A leucine on one strand of bacterial ribosomal protein bL28 sits at the centre of this site, surrounded by side chains from the starting nanobody. All structures and effects on binding here are computed by structure prediction, not measured.

Target sequence: MSRKCAVTGKGVQTGNNVSHANNKSRRRWLPNLQETSLLSDTLGRMVRLRLSTNGIRTIEHKGGLDAALLDIPDARLNQDARRVKKQIQKAIEAKKATA

Starting nanobody: QVQLQESGGGLVQAGGSLRLSCAASGRTDSINLMGWFRQAPGKEREFVAAIELRTDRINYADSVKGRFTISRDNAKNTVYLQMNSLKPEDTAVYYCAADVPSYRPGEGIYWGQGTQVTVSS

Folding the sequences together gives this model.
Amino acid sequence: MSRKCAVTGKGVQTGNNVSHANNKSRRRWLPNLQETSLLSDTLGRMVRLRLSTNGIRTIEHKGGLDAALLDIPDARLNQDARRVKKQIQKAIEAKKATA
Amino acid sequence: QVQLQESGGGLVQAGGSLRLSCAASGRTDSINLMGWFRQAPGKEREFVAAIELRTDRINYADSVKGRFTISRDNAKNTVYLQMNSLKPEDTAVYYCAADVPSYRPGEGIYWGQGTQVTVSS
């Protein structure tokens, strides 16, 4: 299975409209992923994720890393992004508990 | 590809102020984030402040919020860190960092050589 962008879920598609022309070959096209740094306001630190250009723009349009990860369903996130999302959610819950 | 030069460090009394500068040169049009980190003796390098250059989103570490201000000069690809109400705990080597998204894992972060900030009590 191809590696997928942290936030767009682009990778190996299921279903009939995916490019199954390569099912006779074990080679896969990987998305052009860039390792990039993004700011997490909630965590107060820089987070590095592998993202496509579309993934980077999605985060920008959603108002930053925290907002984007909270808005995107876990099923569309890769493992690294889900881990960061959990950390953000845990930090938010900790702040509520002390209110 | 990107070179960073810090300036503005020095010795200052507690409660004082310093302004750090970081000038970027080289292929600066590909930088997506610039910021400041610091490292005190015997401690790990920690995040201080950063600005996302495409969106102008800014973030600060909790320990410096309200005291430090990051800004930039688009015409010169320079970022600044205005540090007010300095405490002895702010003593560290301050590093400028720039992030350029990279297809090669472990690449794309550039660092300056660091500038010493010492806050005496």

That leucine is target L39. Numbering runs sequentially along each chain, without an antibody scheme, and substitutions are always in the binder. Each mutant is compared with the parent sequence, the best design so far.

Binder L33, in CDR1, packs against target L39. Gain, loss or no change from L33→A?

Prediction: A large loss, with no reliable binding pose. Alanine is probably too short to maintain the hydrophobic contact between the leucines.

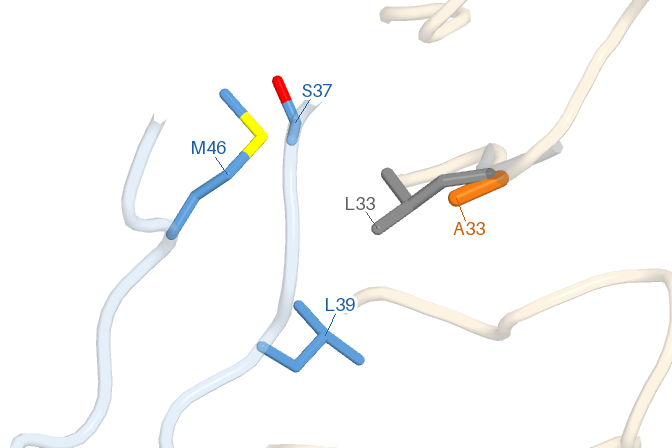
L33→A overlaid on the parent pose near target S37, L39 and M46, with the old side chain gray, the new one orange and the target blue. These views use one predicted model apiece and draw its polar contacts as dashes; the discussion ignores those that don't recur across predictions.

P105, in CDR3, only grazes target E35 and R50. Would you keep the P105→I variant or drop it?

Prediction: Either way; binding hardly shifts. Isoleucine rests against target R50, but this peripheral contact seems to add little. Proline stays.

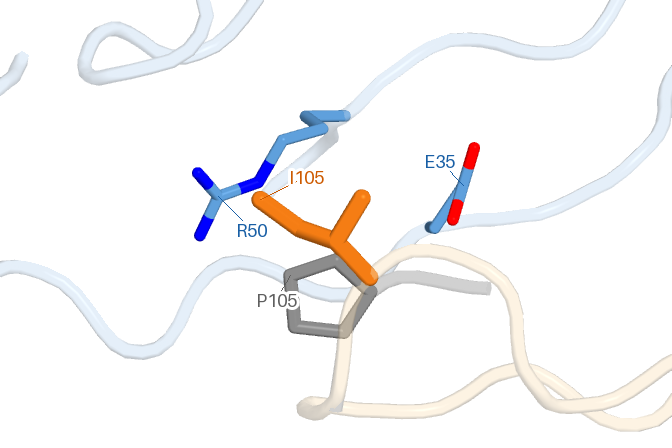
P105→I beside target E35 and R50.

D99, in CDR3, hydrogen-bonds to the side chain and backbone of target S37 and forms a salt bridge with target R48. How does D99→F affect complex formation?

Prediction: Complex formation is favoured, and F99 joins the parent sequence. The ring lies against target S37 and M46, while binder L33 picks up target L38. Covering the nonpolar methionine apparently outweighs the lost polar bonds, which must compete with water.

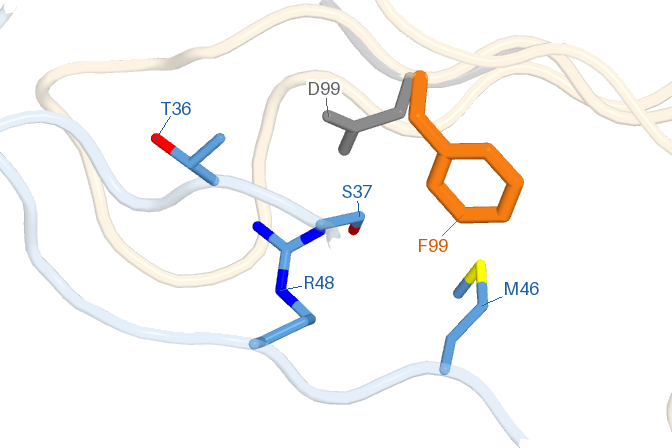
D99→F among target T36, S37, M46 and R48.

Binder N32, in CDR1, hydrogen-bonds to the backbone of target S37. Is this binder improved by N32→S?

Prediction: It appears not; binding worsens sharply, and no dependable pose emerges. Serine can also hydrogen-bond, but may lack the reach.

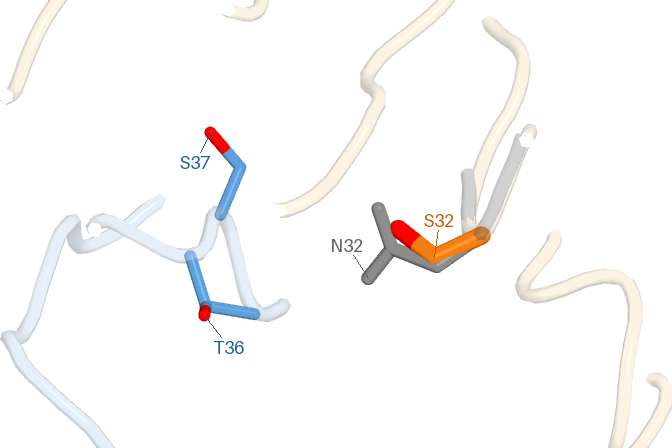
N32→S overlaid on the parent pose near target T36 and S37.

Binder R57, in CDR2, forms a salt bridge with target D41 and lies against target G64. Is R57→Y likely to make the binder stickier?

Prediction: No, likely far less sticky, with no convincing placement on the target. A rigid, neutral ring is presumably a poor stand-in for arginine's flexible chain and charged tip.

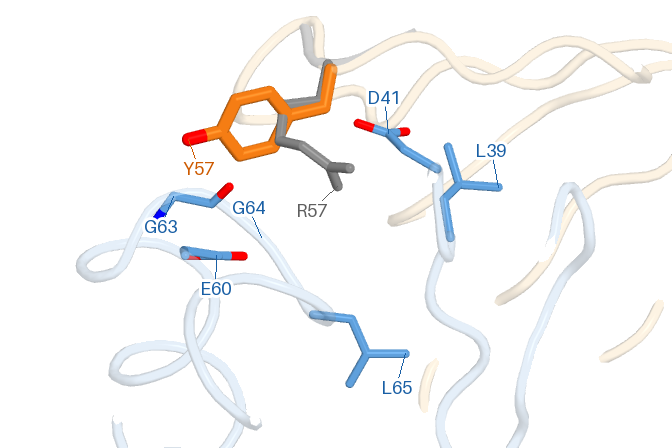
R57→Y overlaid on the parent pose near target L39, D41, E60 and G64.

Binder F99 covers target S37 and M46. Gain, loss or no change from F99→Y?

Prediction: A large loss; the complex no longer settles into a trustworthy pose. The only addition is a hydroxyl, which may find neither room nor a partner.

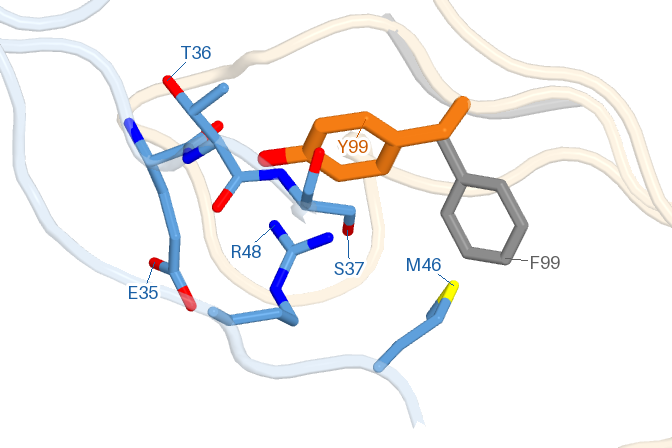
F99→Y overlaid on the parent pose near target S37, M46 and R48.

I109, in CDR3, leans on target R48. Would you keep the I109→M variant or drop it?

Prediction: Keep it; binding improves, and M109 enters the parent sequence. Methionine touches the same arginine, while binder L33 trades target L38 for S37. The contacts hardly explain the gain, though a flexible, unbranched chain may fit better along arginine's nonpolar stem.

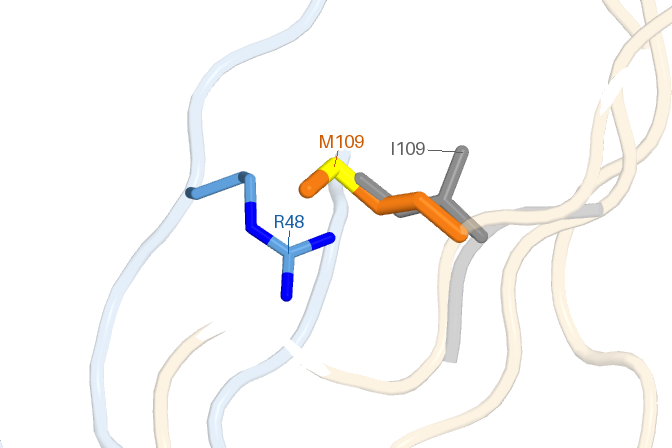
I109→M beside target R48.

P101, in CDR3, nestles against target Q34, T36 and I56. What does P101→H do to complex formation?

Prediction: Complex formation is strongly disfavoured. Histidine retains those neighbours and adds a hydrogen bond to target T36, but binder L33 loses target S37 and binder Y103 loses target L33. Proline's compact, rigid ring probably holds the loop in a useful shape.

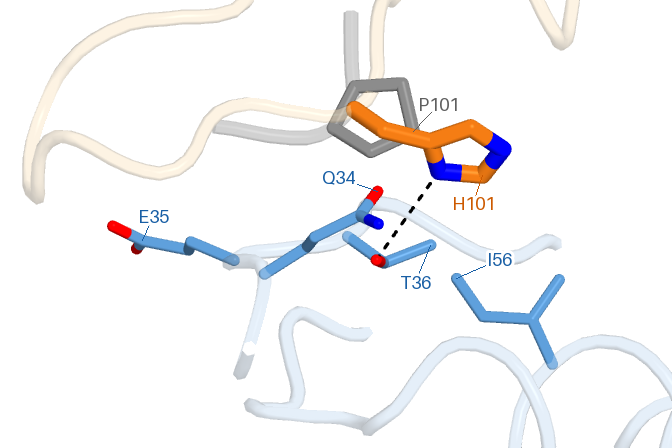
P101→H among target Q34, E35, T36 and I56.

N59, in CDR2, touches target L39 and hydrogen-bonds to target D41. Is this binder improved by N59→V?

Prediction: It appears so, and V59 is carried forward. Valine fits against target L39, S40, D41 and G44. Binder L33 regains target L38, framework F47 reaches target M46, and binder R57 moves its hydrogen bond from the target backbone at G63 to that at L39. Compact nonpolar packing seems worth more here than the bond to aspartate.

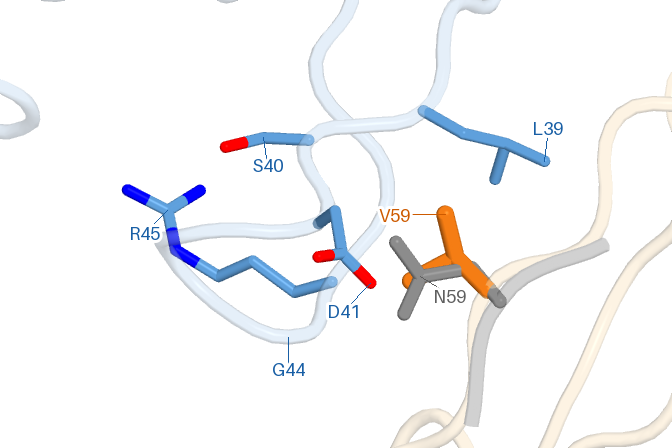
N59→V among target L39, S40, D41 and G44.

Binder F99 still rests on target S37 and M46. Is F99→W likely to make the binder stickier?

Prediction: No, likely less sticky. Tryptophan meets the same residues, but binder L33 loses target L38 and the backbone of binder E107 loses its hydrogen bond to target R48. Together with tyrosine, this suggests little room beyond a phenyl ring.

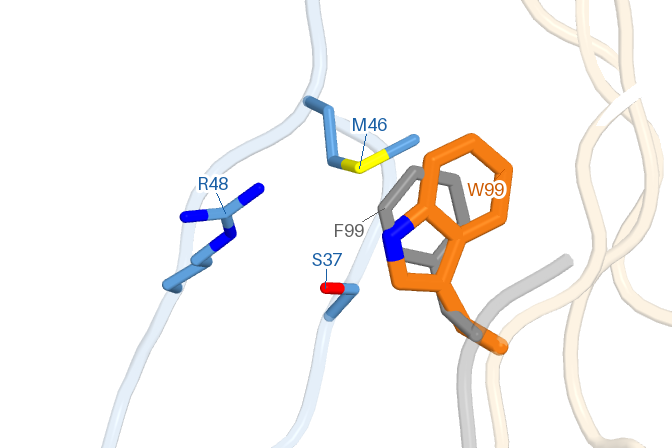
F99→W beside target S37, M46 and R48.

The backbone of G106, in CDR3, hydrogen-bonds to target E35. Gain, loss or no change from G106→D?

Prediction: Essentially no change, so glycine stays. Aspartate makes no lasting contact with the target, suggesting that the backbone bond is dispensable.

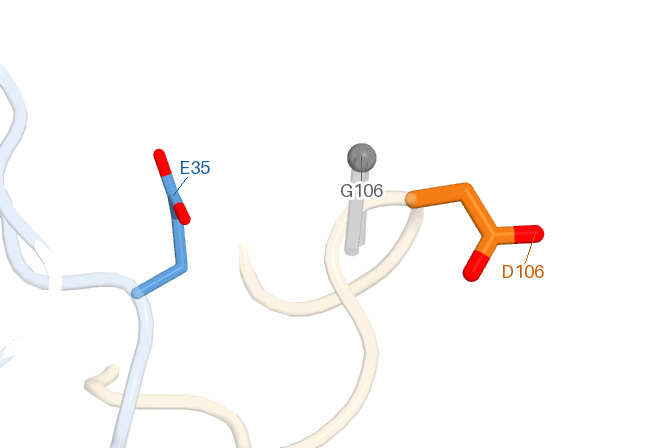
G106→D near target E35.

Binder V59 sits against target L39, S40, D41 and G44. Would you keep the V59→Q variant or drop it?

Prediction: Drop it; binding suffers. Glutamine hydrogen-bonds to the side chain and backbone of target D41, and binder R57 regains its bonds to target D41 and G63. However, packing against target S40 and D41 is lost. As with asparagine, an amide seems to suit this spot less well than valine.

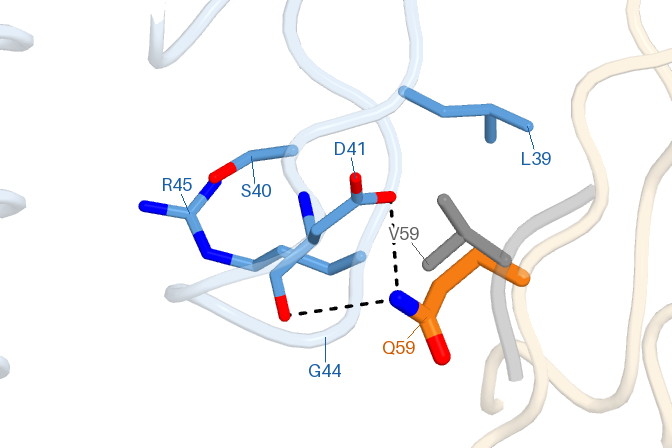
V59→Q among target L39, S40, D41 and G44.

I51, in CDR2, just brushes target L39. How does I51→V affect complex formation?

Prediction: Complex formation is about the same, and isoleucine stays. Valine is equally marginal to the interface, so the missing carbon probably matters little.

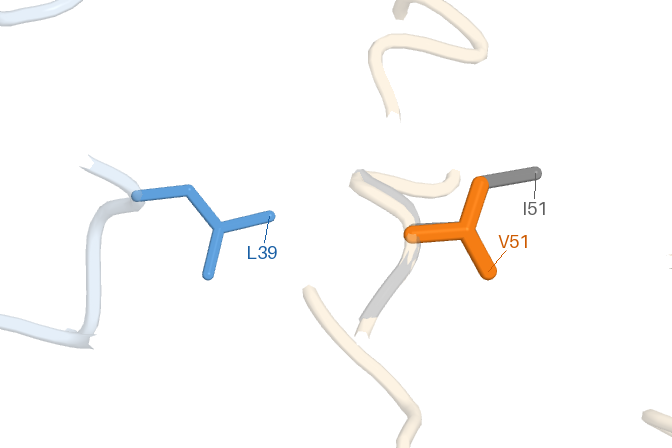
I51→V near target L39.

E107, in CDR3, hydrogen-bonds through its backbone to target R48. Is this binder improved by E107→I?

Prediction: It appears not; little changes, and glutamate stays. Isoleucine only skims target R48, so neither the bond nor the negative charge seems essential.

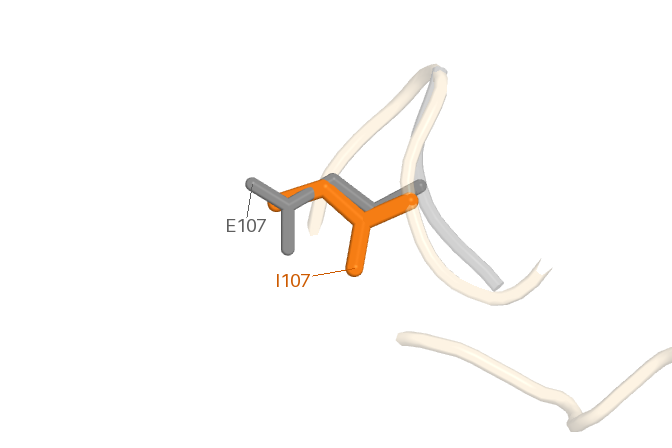
E107→I, with no target residue close enough to be drawn.

Binder R57 now hydrogen-bonds to the backbone of target L39 and lies against target G64. Is R57→M likely to make the binder stickier?

Prediction: No, likely much less sticky, with no credible pose. Methionine is long and flexible but, like tyrosine, lacks the charged, hydrogen-bonding guanidinium group that this position seems to need.

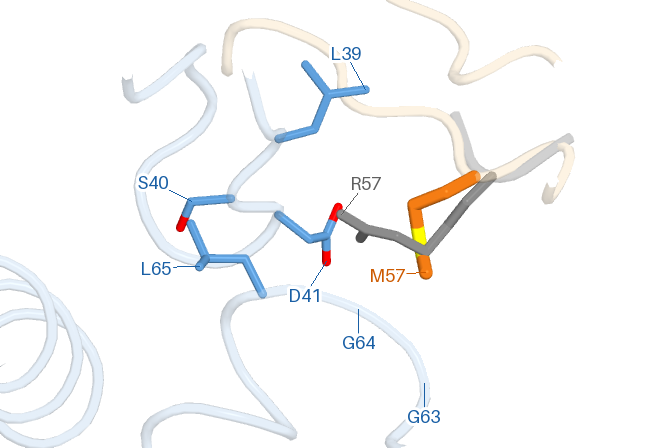
R57→M overlaid on the parent pose near target L39, D41, G63 and G64.

Binder L33 now touches target S37, L38, L39 and M46. Gain, loss or no change from L33→H?

Prediction: A loss. Histidine holds on to target L39 and M46 and hydrogen-bonds to the backbone of target S37. Meanwhile, binder N32 and E52 lose their bonds to the target backbone, framework F37 leaves target M46, and E52 comes near the like-charged target E60. Given the alanine result, the position probably needs both leucine's size and its nonpolar character.

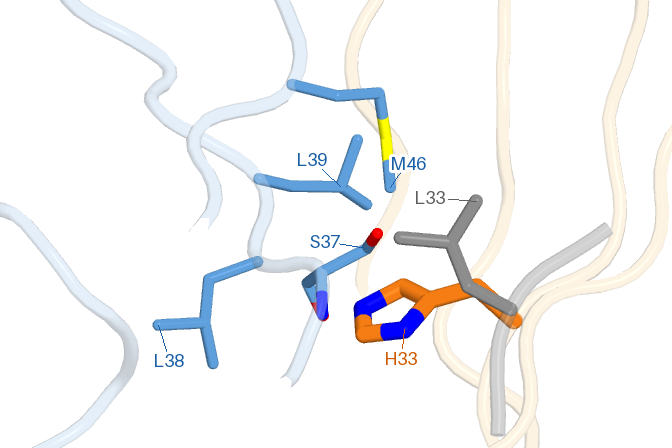
L33→H among target S37, L38, L39 and M46.

I58, in CDR2, makes only glancing contact with target D41. Would you keep the I58→R variant or drop it?

Prediction: Either way; binding scarcely shifts, and isoleucine stays. Arginine forms no salt bridge with target D41, perhaps because it points away. Binder E52 loses its bond to target L39 and binder K65 approaches target K95, with no evident net cost.

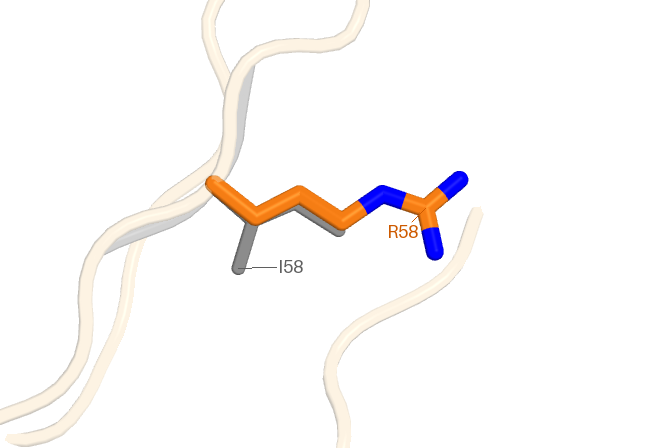
I58→R, with no target residue close enough to be drawn.

Y103, in CDR3, lies across target N32, L33 and Q34. What does Y103→F do to complex formation?

Prediction: Complex formation is largely unaffected, and tyrosine stays. Phenylalanine covers the same residues, suggesting that the ring makes the contact without help from the hydroxyl.

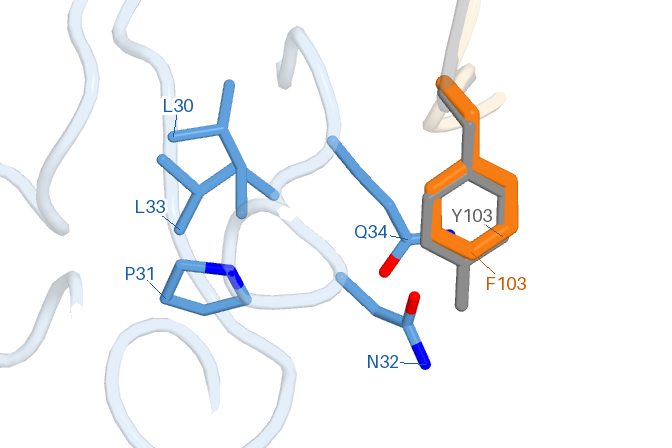
Y103→F beside target P31, N32, L33 and Q34.

The best design overall carries N59→V/D99→F/I109→M. It has a confidently modelled interface and is predicted to bind far better than the starting nanobody.

Final nanobody: QVQLQESGGGLVQAGGSLRLSCAASGRTDSINLMGWFRQAPGKEREFVAAIELRTDRIVYADSVKGRFTISRDNAKNTVYLQMNSLKPEDTAVYYCAAFVPSYRPGEGMYWGQGTQVTVSS

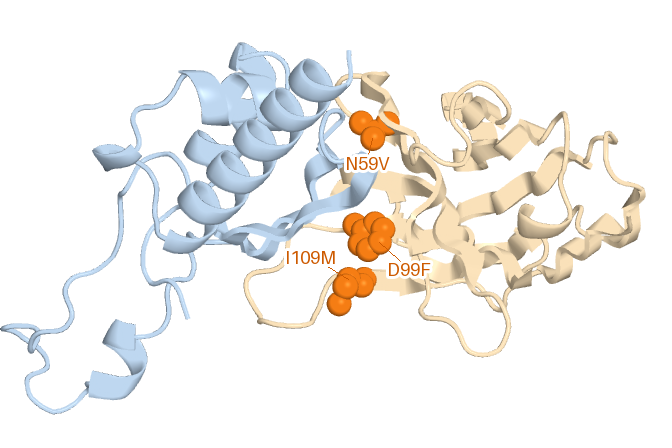
The final complex, with the target pale blue, the binder pale orange and the substituted side chains as orange spheres.

Against this target, the predictions favour closely fitted nonpolar side chains around target L39 and M46: leucine at binder position 33, valine at 59 and phenylalanine at 99, alongside framework F37 and F47. They also favour methionine at binder 109 against target R48, and proline at 101 against target Q34, T36 and I56. The polar residues to preserve are binder N32 and R57, which hydrogen-bond to the target backbone at S37 and L39. Binder positions 51, 58, 103, 105, 106 and 107 each tolerate the substitution tried.

The predictions argue against shortening binder 32 or 33, removing the arginine at 57, or enlarging the ring at 99. They also disfavour trading snug packing for a hydrogen bond at binder 33, 59 or 101, where each mutant that gains one is expected to bind less well.